# Substitutions in a minibinder against a Bacillales YopX domain protein

The starting design is a helical, 67-residue minibinder modelled against a YopX protein domain-containing protein from Bacillales. Its third and fourth helices lie across a patch of target strands and the surrounding loops. All structures and outcomes here are computed, and none was measured in the laboratory.

Target sequence: MREVKYRAWDNVENKMYYPGEEENIHFYFDSSGIVAERFIEEEVCTPEGERGMYGGTEKLEHHKYMQYTGLKDNASEEEHPMEIFESDILFDPVNDEYYIVTWDESYANFFLKNIDDSLGKPDYDFAEYDTDVCDGLYVVGNIHENPELLCDSNVR

Starting design: GQSIFLEMVDEAETAEEALQLLKELAEGYGSEKGMRIYKKIDLFVKTIPVETMKRVVKAVLKSLANQ

A model of the two together, with the target as the first chain:
């Protein structure tokens, strides 16, 4: 079974949160979907009935959530493959092309959208031709942390 | 020859250092493609982890060597 997880971008603090990286940030699902919360550090975990919260918890309302695709870049060839998340920017060094990992709600599928749409360059169906290892593509950033990659072009 | 540069990339301590190696090799090959890629990567060198940059630079160097 593929690992199911999300990361969250805080557009006020300009910070990406990954599950398990910060002790006081927890990801879970509720009736509204995926949620990230910040816990006050004075909480001692007690599932039996007391949260012990002095100061409480806050849902992170300014977060945009991005799904882990279940794939890693170049996993068959690399010692340290990068996990590929929704909105990641992938680089093809052979063809000098950049793609954004995009969810297509019409087909319930991830695809690779070329960042240079002005030239009519093709997008790729992530599920059909990009293997579970995405050979030849490298995670170089994402649209939130690296917006400068989306505005590159040509004028120089 | 190229294996020595791949080892130097692995020893880079910063993303900028790894990228500089790409620049030097692209200049040595006279590669317009290599220089174009260098200039694009330079736009985000300050925000990319060094390990990701090492992987990207090595992939570009291998691609240029196959031309």
């Amino acid at each position: 079974m593929r690992e199911v997880k999300y990361r969250a971008w805080d557009n006020v603090e300009n910070k990406m949160y990954y599950p398990g990286e910060e002790e006081n940030i927890h990801f879970y699902f509720d009736s509204s979907g995926i949620v990230a919360e910040r816990f006050i550090e004075e909480e001692v975990c007690t599932p039996e009935g007391e949260r012990g919260m002095y100061g409480g918890t806050e849902k992170l309302e300014h977060h945009k959530y991005m799904q882990y695709t279940g794939l890693k870049d170049n996993a068959s060839e690399e010692e340290h493959p990068m996990e590929i998340f929704e909105s990641d920017i992938l680089f093809d060094p052979v063809n000098d092309e950049y793609y954004i990992v995009t969810w297509d709600e019409s087909y319930a599928n991830f695809f690779l959208k070329n960042i240079d749409d002005s030239l009519g360059k093709p997008d790729y169906d992530f599920a059909e031709y990009d293997t579970d290892v995405c050979d030849g593509l490298y995670v170089v950033g994402n649209i939130h942390e690296n917006p400068e990659l989306l505005c590159d072009s040509n004028v120089r | 020859g190229q294996s020595i540069f791949l080892e130097m990339v692995d020893e880079a301590e910063t993303a900028e250092e790894a990228l500089q190696l790409l620049k030097e090799l692209a200049e040595g090959y006279g590669s317009e493609k290599g220089m174009r890629i260098y200039k694009k990567i330079d736009l985000f060198v300050k925000t990319i982890p060094v390990e990701t940059m090492k992987r990207v630079v090595k992939a570009v160097l291998k691609s240029l060597a196959n031309q």

Binder residues I37, K40, F44, V56, A59 and V60 cover a largely hydrophobic surface that includes target F91, P93, Y98, Y138, V140 and L149. Around its edge, binder R36 forms a salt bridge with target D96, binder R55 pairs with target D73 and E78, and binder T47 hydrogen-bonds to target N146. Each design is made from, and compared with, the best one so far, called the template.

## 1. K to R at position 40

Binder K40, in helix 3, rests against target Y98. The substitution is predicted to be beneficial, and this design becomes the template. Arginine keeps the tyrosine contact and adds a salt bridge to target D116. Its longer reach and greater hydrogen-bonding capacity probably suit this acidic edge.

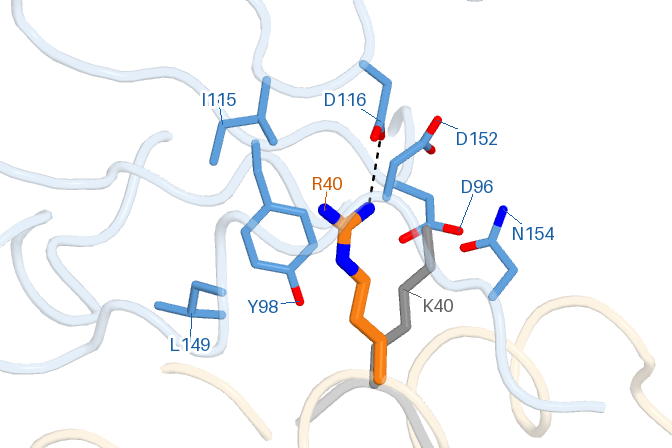
K to R at position 40, with the old side chain gray, the new one orange and target residues, including D96, Y98 and D116, blue. Here and below, any dashes link polar atoms that lie close in one sampled model; the description keeps to bonds found in a majority of the models.

## 2. I to Y at position 37 and F to K at position 44

In helix 3, binder I37 contacts target F91 and D96, while binder F44 contacts target E148 and L149. The design ranks far worse and is dropped. It cannot be placed reliably on the target. Tyrosine may crowd the interface, or lysine may bring charge too near nonpolar surface, but the effects cannot be separated.

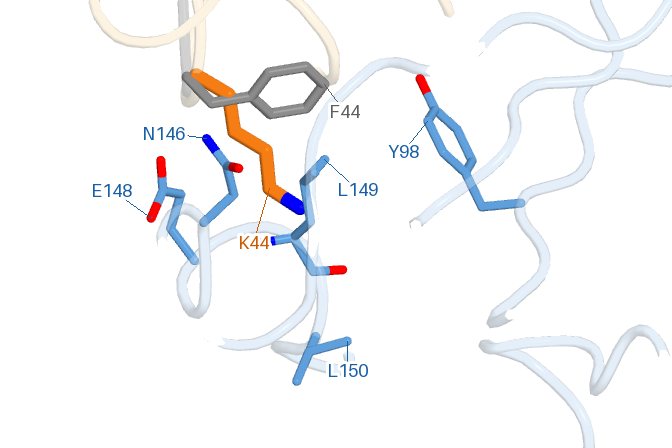
F to K at position 44, overlaid on the template's pose, near target Y98, E148 and L149.

## 3. L to G at position 43 and A to L at position 59

Binder L43 in helix 3 touches target V155, and binder A59 in helix 4 sits against target P93 and Y138. The pair is predicted to be strongly deleterious, so the template stays. Glycine makes no lasting contact. Leucine additionally reaches target F91, but binder I37 loses that residue, and binder R36 and R40 lose their salt bridges. Glycine may loosen helix 3, or leucine may wedge the surfaces apart.

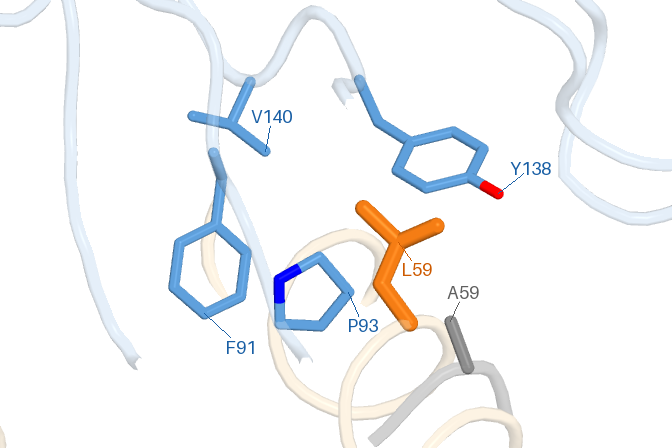
A to L at position 59, with target F91, P93, Y138 and V140.

## 4. R to V at position 36 and R to P at position 55

Binder R36 in helix 3 pairs with target D96. Binder R55 in helix 4 pairs with target D73 and E78 and leans on Y138. Replacing both ranks far worse, and neither substitution is kept. The model finds no dependable binding arrangement. Lost charge pairing is a plausible cause, as is proline's disruption of helical hydrogen bonds.

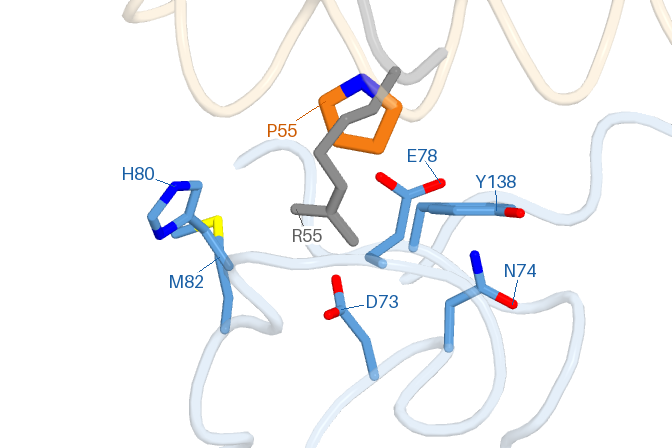
R to P at position 55, with target D73, E78 and Y138.

## 5. L to M at position 43

Binder L43, which touches target V155, now changes alone. The predicted effect is neutral, and leucine stays. Methionine only grazes target E148, C151 and D152, suggesting that this peripheral site tolerates a flexible chain of similar size. The salt bridge from binder R40 to target D116 disappears, so that particular pairing may be dispensable.

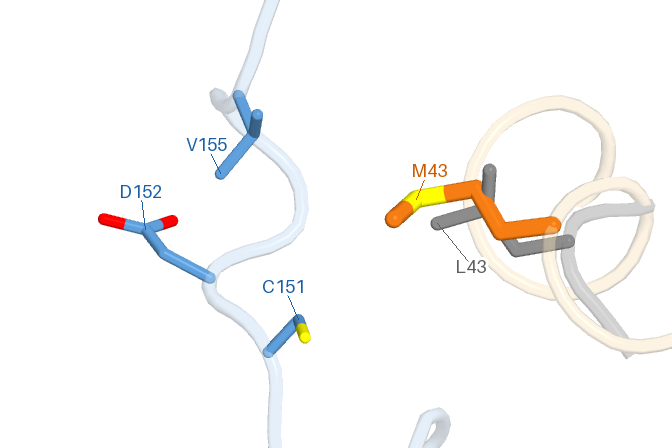
L to M at position 43, with target C151, D152 and V155.

## 6. I to V at position 37

Binder I37 lies against target F91 and D96, and valine shortens it by one carbon. The design ranks far worse, so isoleucine is retained. Valine touches the same residues, leaving the size of the loss unexplained by the contacts. Looser packing or valine's lower helix propensity could contribute.

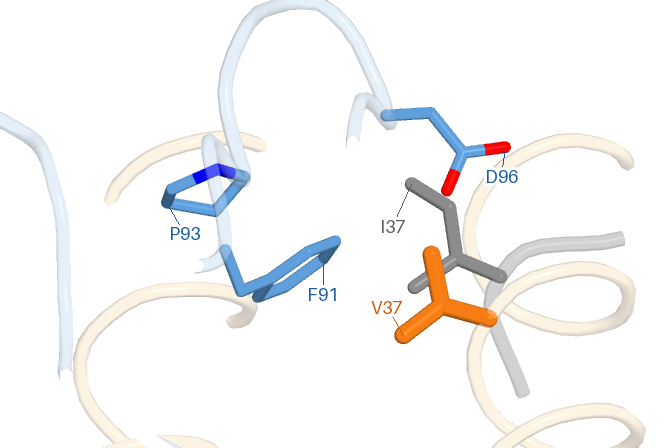
I to V at position 37, with target F91, P93 and D96.

## 7. L to F at position 43

An aromatic ring replaces binder L43, next to target V155. This is predicted to be strongly deleterious and is not carried forward. Phenylalanine lies against target E148 instead. Since methionine is tolerated, the difficulty may be fitting a rigid, bulky ring beside an acidic surface.

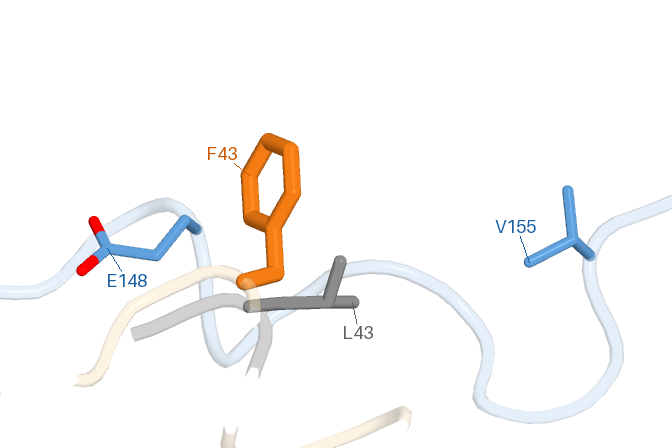
L to F at position 43, with target E148 and V155.

## 8. K to L at position 39 and R to Y at position 55

Binder K39 in helix 3 has no consistent target partner, whereas binder R55 engages target D73, E78 and Y138. The design ranks far worse and is set aside. Its position on the target is uncertain. Tyrosine cannot replace arginine's salt bridges, which is a likely explanation, although an effect of position 39 is not excluded.

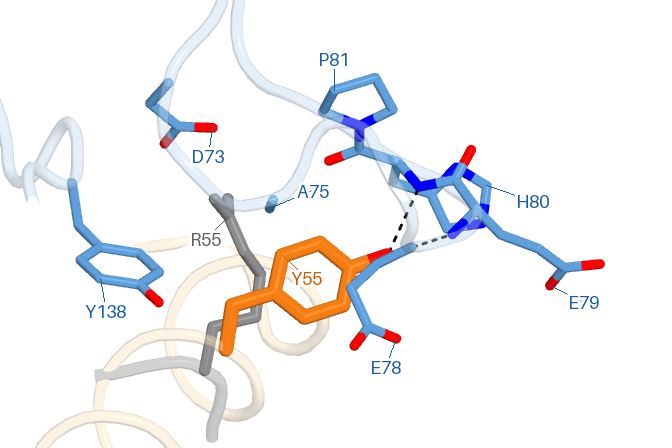
R to Y at position 55, with target D73, E78, H80 and Y138.

## 9. E to K at position 17

Binder E17 lies in helix 2, away from the interface. Reversing its charge is predicted to be neutral, and the template is unchanged. Lysine also stays clear of the target, which probably explains the indifference.

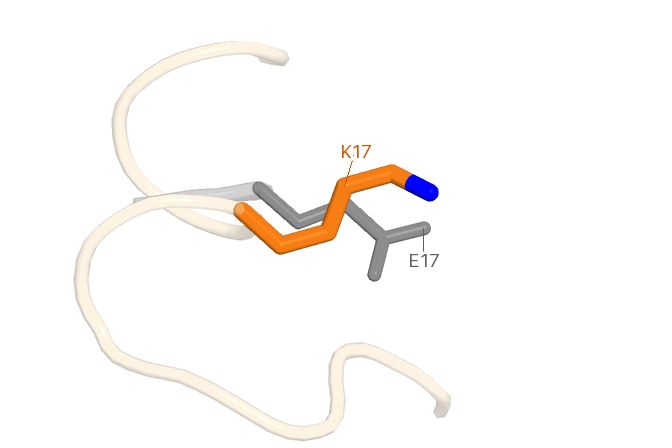
E to K at position 17, with no target residue near enough to be drawn.

## 10. I to F at position 41 and S to V at position 63

Binder I41 in helix 3 only brushes target F91 and Y98. Binder S63 in helix 4 touches target V94 and hydrogen-bonds to the backbone of target P93. The design ranks better, and both substitutions enter the template.

Phenylalanine settles against target F91, Y98 and V140, while valine covers target P93 and V94. Binder T47 gains a backbone hydrogen bond to target N146, and binder T52 meets target V140. In exchange, binder R40, R55 and V60 lose contact with target D116, Y138 and F91, respectively. Fuller hydrophobic coverage probably outweighs these losses, though neither substitution can be credited alone.

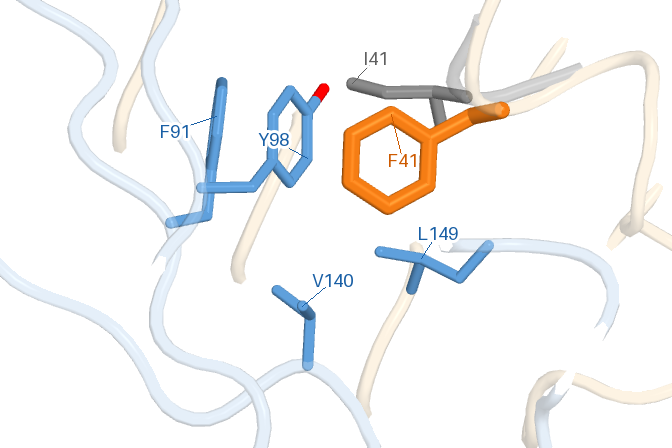
I to F at position 41, with target F91, Y98, V140 and L149.

## 11. T to W at position 52 and R to W at position 55

In helix 4, binder T52 touches target V140, and binder R55 forms a salt bridge with target D73. The two tryptophans are predicted to be strongly deleterious and are discarded. No trustworthy placement of the binder emerges. The large rings may not fit, and the charge that complements target D73 is gone.

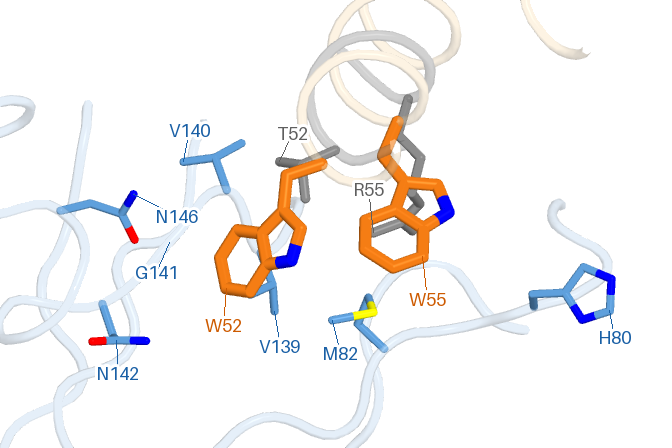
T to W at position 52 and R to W at position 55, with target H80, M82 and V140.

## 12. I to A at position 48 and V to F at position 56

Binder I48, in the loop between helices 3 and 4, lightly contacts target V140 and N146. Binder V56 in helix 4 skims target F91 and V140. The design ranks far worse, and the template stands.

Alanine has no stable partner, while phenylalanine meets target V139 and V140. Binder R55 gains a hydrogen bond to the target V139 backbone, and binder V60 regains target F91. However, binder T47 loses its backbone bond to target N146, and binder T52 leaves target V140. Either substitution might unsettle the loop and the adjoining helix.

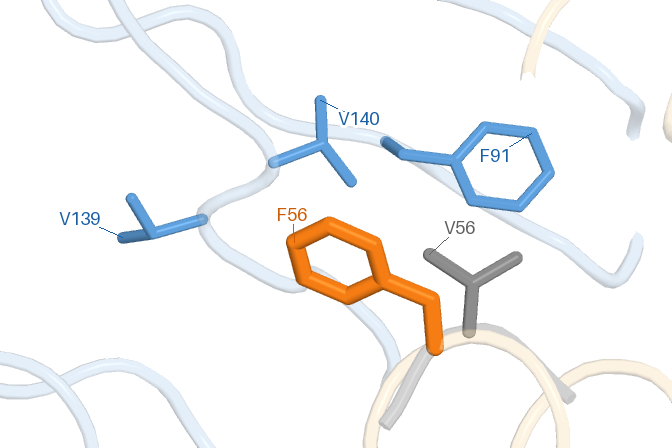
V to F at position 56, with target F91, V139 and V140.

## 13. L to Y at position 43 and T to W at position 52

In this template, binder L43 touches target S153 and R156, and binder T52 touches target V140. The predicted effect is strongly deleterious, so neither substitution is adopted. Tyrosine makes no persistent contact, while tryptophan spreads over target M82, V140 and G141. The loss fits the poor showing of a ring at position 43 in design 7, but crowding by tryptophan may also matter.

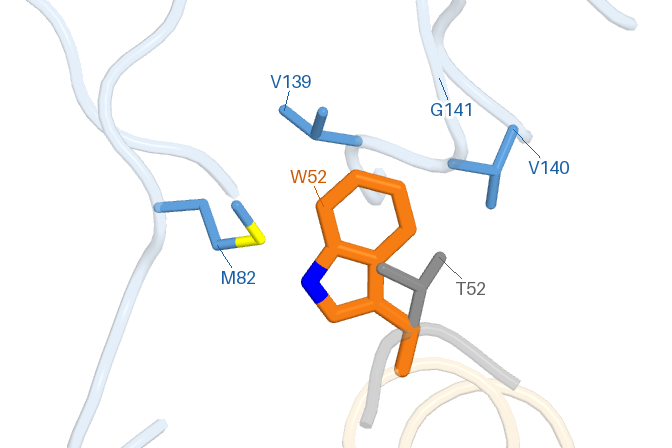
T to W at position 52, with target M82, V139, V140 and G141.

## 14. F to A at position 44

Binder F44 lies against target E148 and L149, and alanine removes its ring. The substitution is predicted to be beneficial and joins the template. Alanine keeps both contacts, binder R40 and F41 now reach target L149, and binder K33 meets target D96. The smaller side chain probably lets helix 3 seat more closely, and alanine's preference for helices may help.

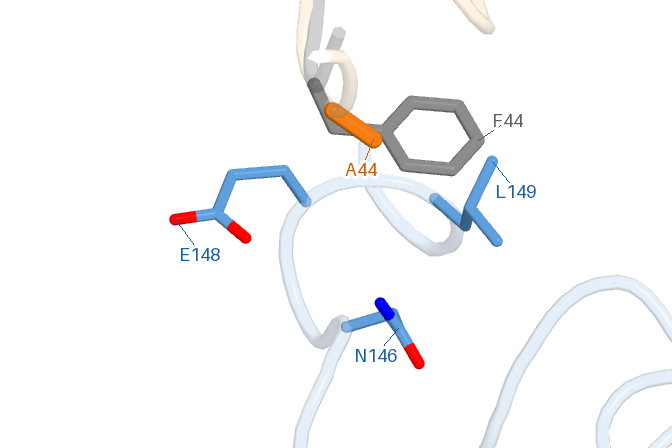
F to A at position 44, with target N146, E148 and L149.

## 15. T to S at position 47 and V to T at position 57

Binder T47, in the loop, hydrogen-bonds to target N146 through both backbone and side chain. Binder V57 in helix 4 has no regular target contact. The design ranks about the same and does not replace the template. Serine preserves the bonds to target N146, probably because it retains a hydroxyl. An added bond to the target E145 backbone brings no evident net gain.

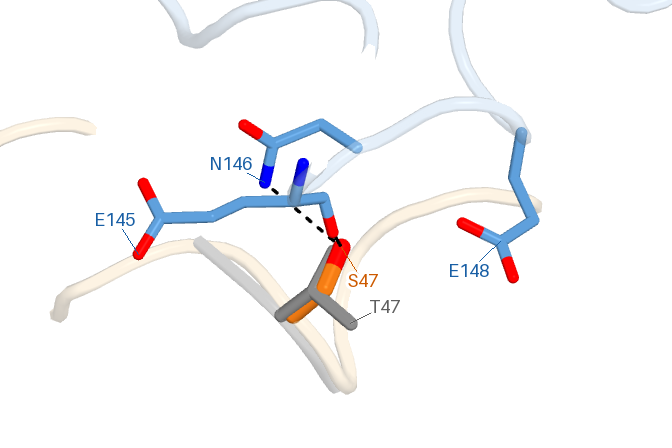
T to S at position 47, with target E145, N146 and E148.

## 16. R to E at position 40 and A to K at position 59

Binder R40 now rests on target Y98 and L149 and hydrogen-bonds to the target backbone at L149 and C151. Binder A59 contacts target P93 and Y138. The design ranks far worse and is not retained.

Glutamate touches and hydrogen-bonds to target Y98, but it loses the backbone bonds and sits near the negative charge of target D96. Lysine keeps alanine's partners and adds a hydrogen bond to target Y138. The binder shifts, separating its K33, L43 and V60 from target D96, S153 and F91, respectively. Repulsion at position 40 and bulk at position 59 are both plausible causes.

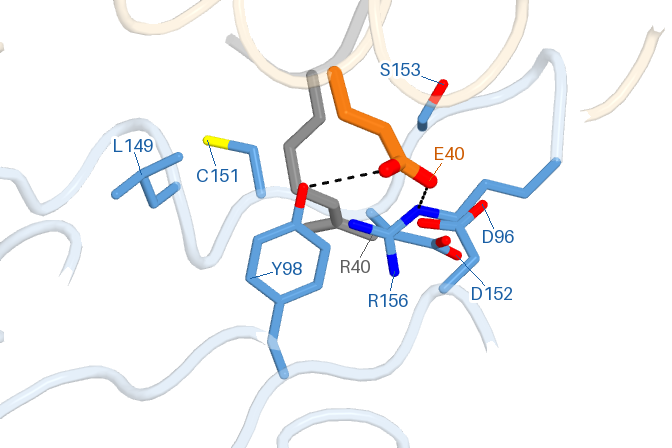
R to E at position 40, with target D96, Y98, L149 and C151.

## 17. E to R at position 11 and G to S at position 28

Neither binder E11 in helix 1 nor binder G28 in helix 2 makes sustained contact with the target. The pair is predicted to be neutral, leaving the template as it is. The new side chains also remain outside the interface, which likely explains the result.

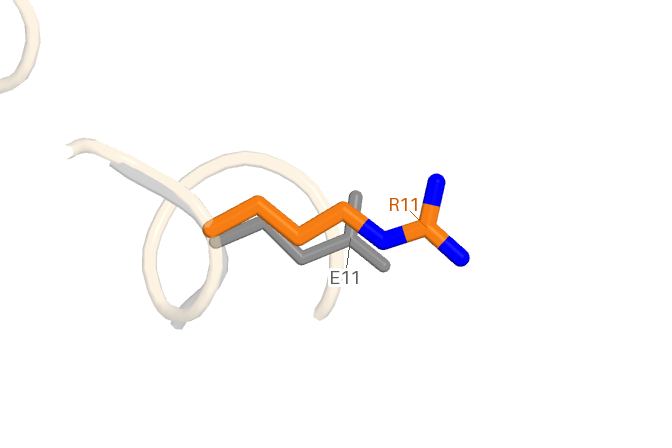
E to R at position 11, with no target residue close enough to show.

## The final design and what the target favors

Design 14 is the best overall. It ranks far better than the start and has a confidently predicted interface. It carries K to R at position 40, I to F at position 41, F to A at position 44 and S to V at position 63.

Final design: GQSIFLEMVDEAETAEEALQLLKELAEGYGSEKGMRIYKRFDLAVKTIPVETMKRVVKAVLKVLANQ

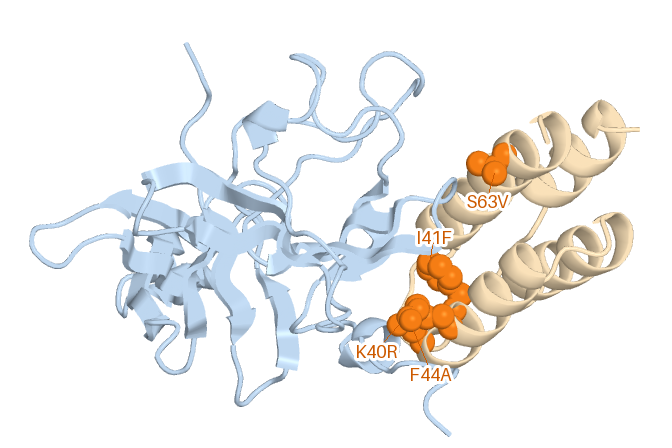
The final complex, with the target pale blue, the binder pale orange and side chains that differ from the start as orange spheres.

The predictions favor a closely fitted hydrophobic center. On binder helix 3, this means isoleucine at 37 against target F91 and a small residue at 44 beside target E148 and L149. Phenylalanine at 41, over target F91, Y98 and V140, is favored together with valine at 63, over target P93 and V94.

Around that center, the best-ranked design meets an acidic rim with positive charge: binder R36, R55 and K62 pair with target D96, D73 and E77, respectively. Arginine is preferred to lysine at binder position 40, where it can lie on target Y98 and bond to the target backbone. At binder position 47, threonine or serine maintains the hydrogen bonds to target N146.

The predictions disfavor valine at binder position 37 and phenylalanine at 43, where leucine or methionine serves. On the less certain evidence of paired substitutions, they also argue against replacing binder R55, placing an acid at 40, or adding bulk at 52, 56 or 59, even when the larger side chain touches more of the target.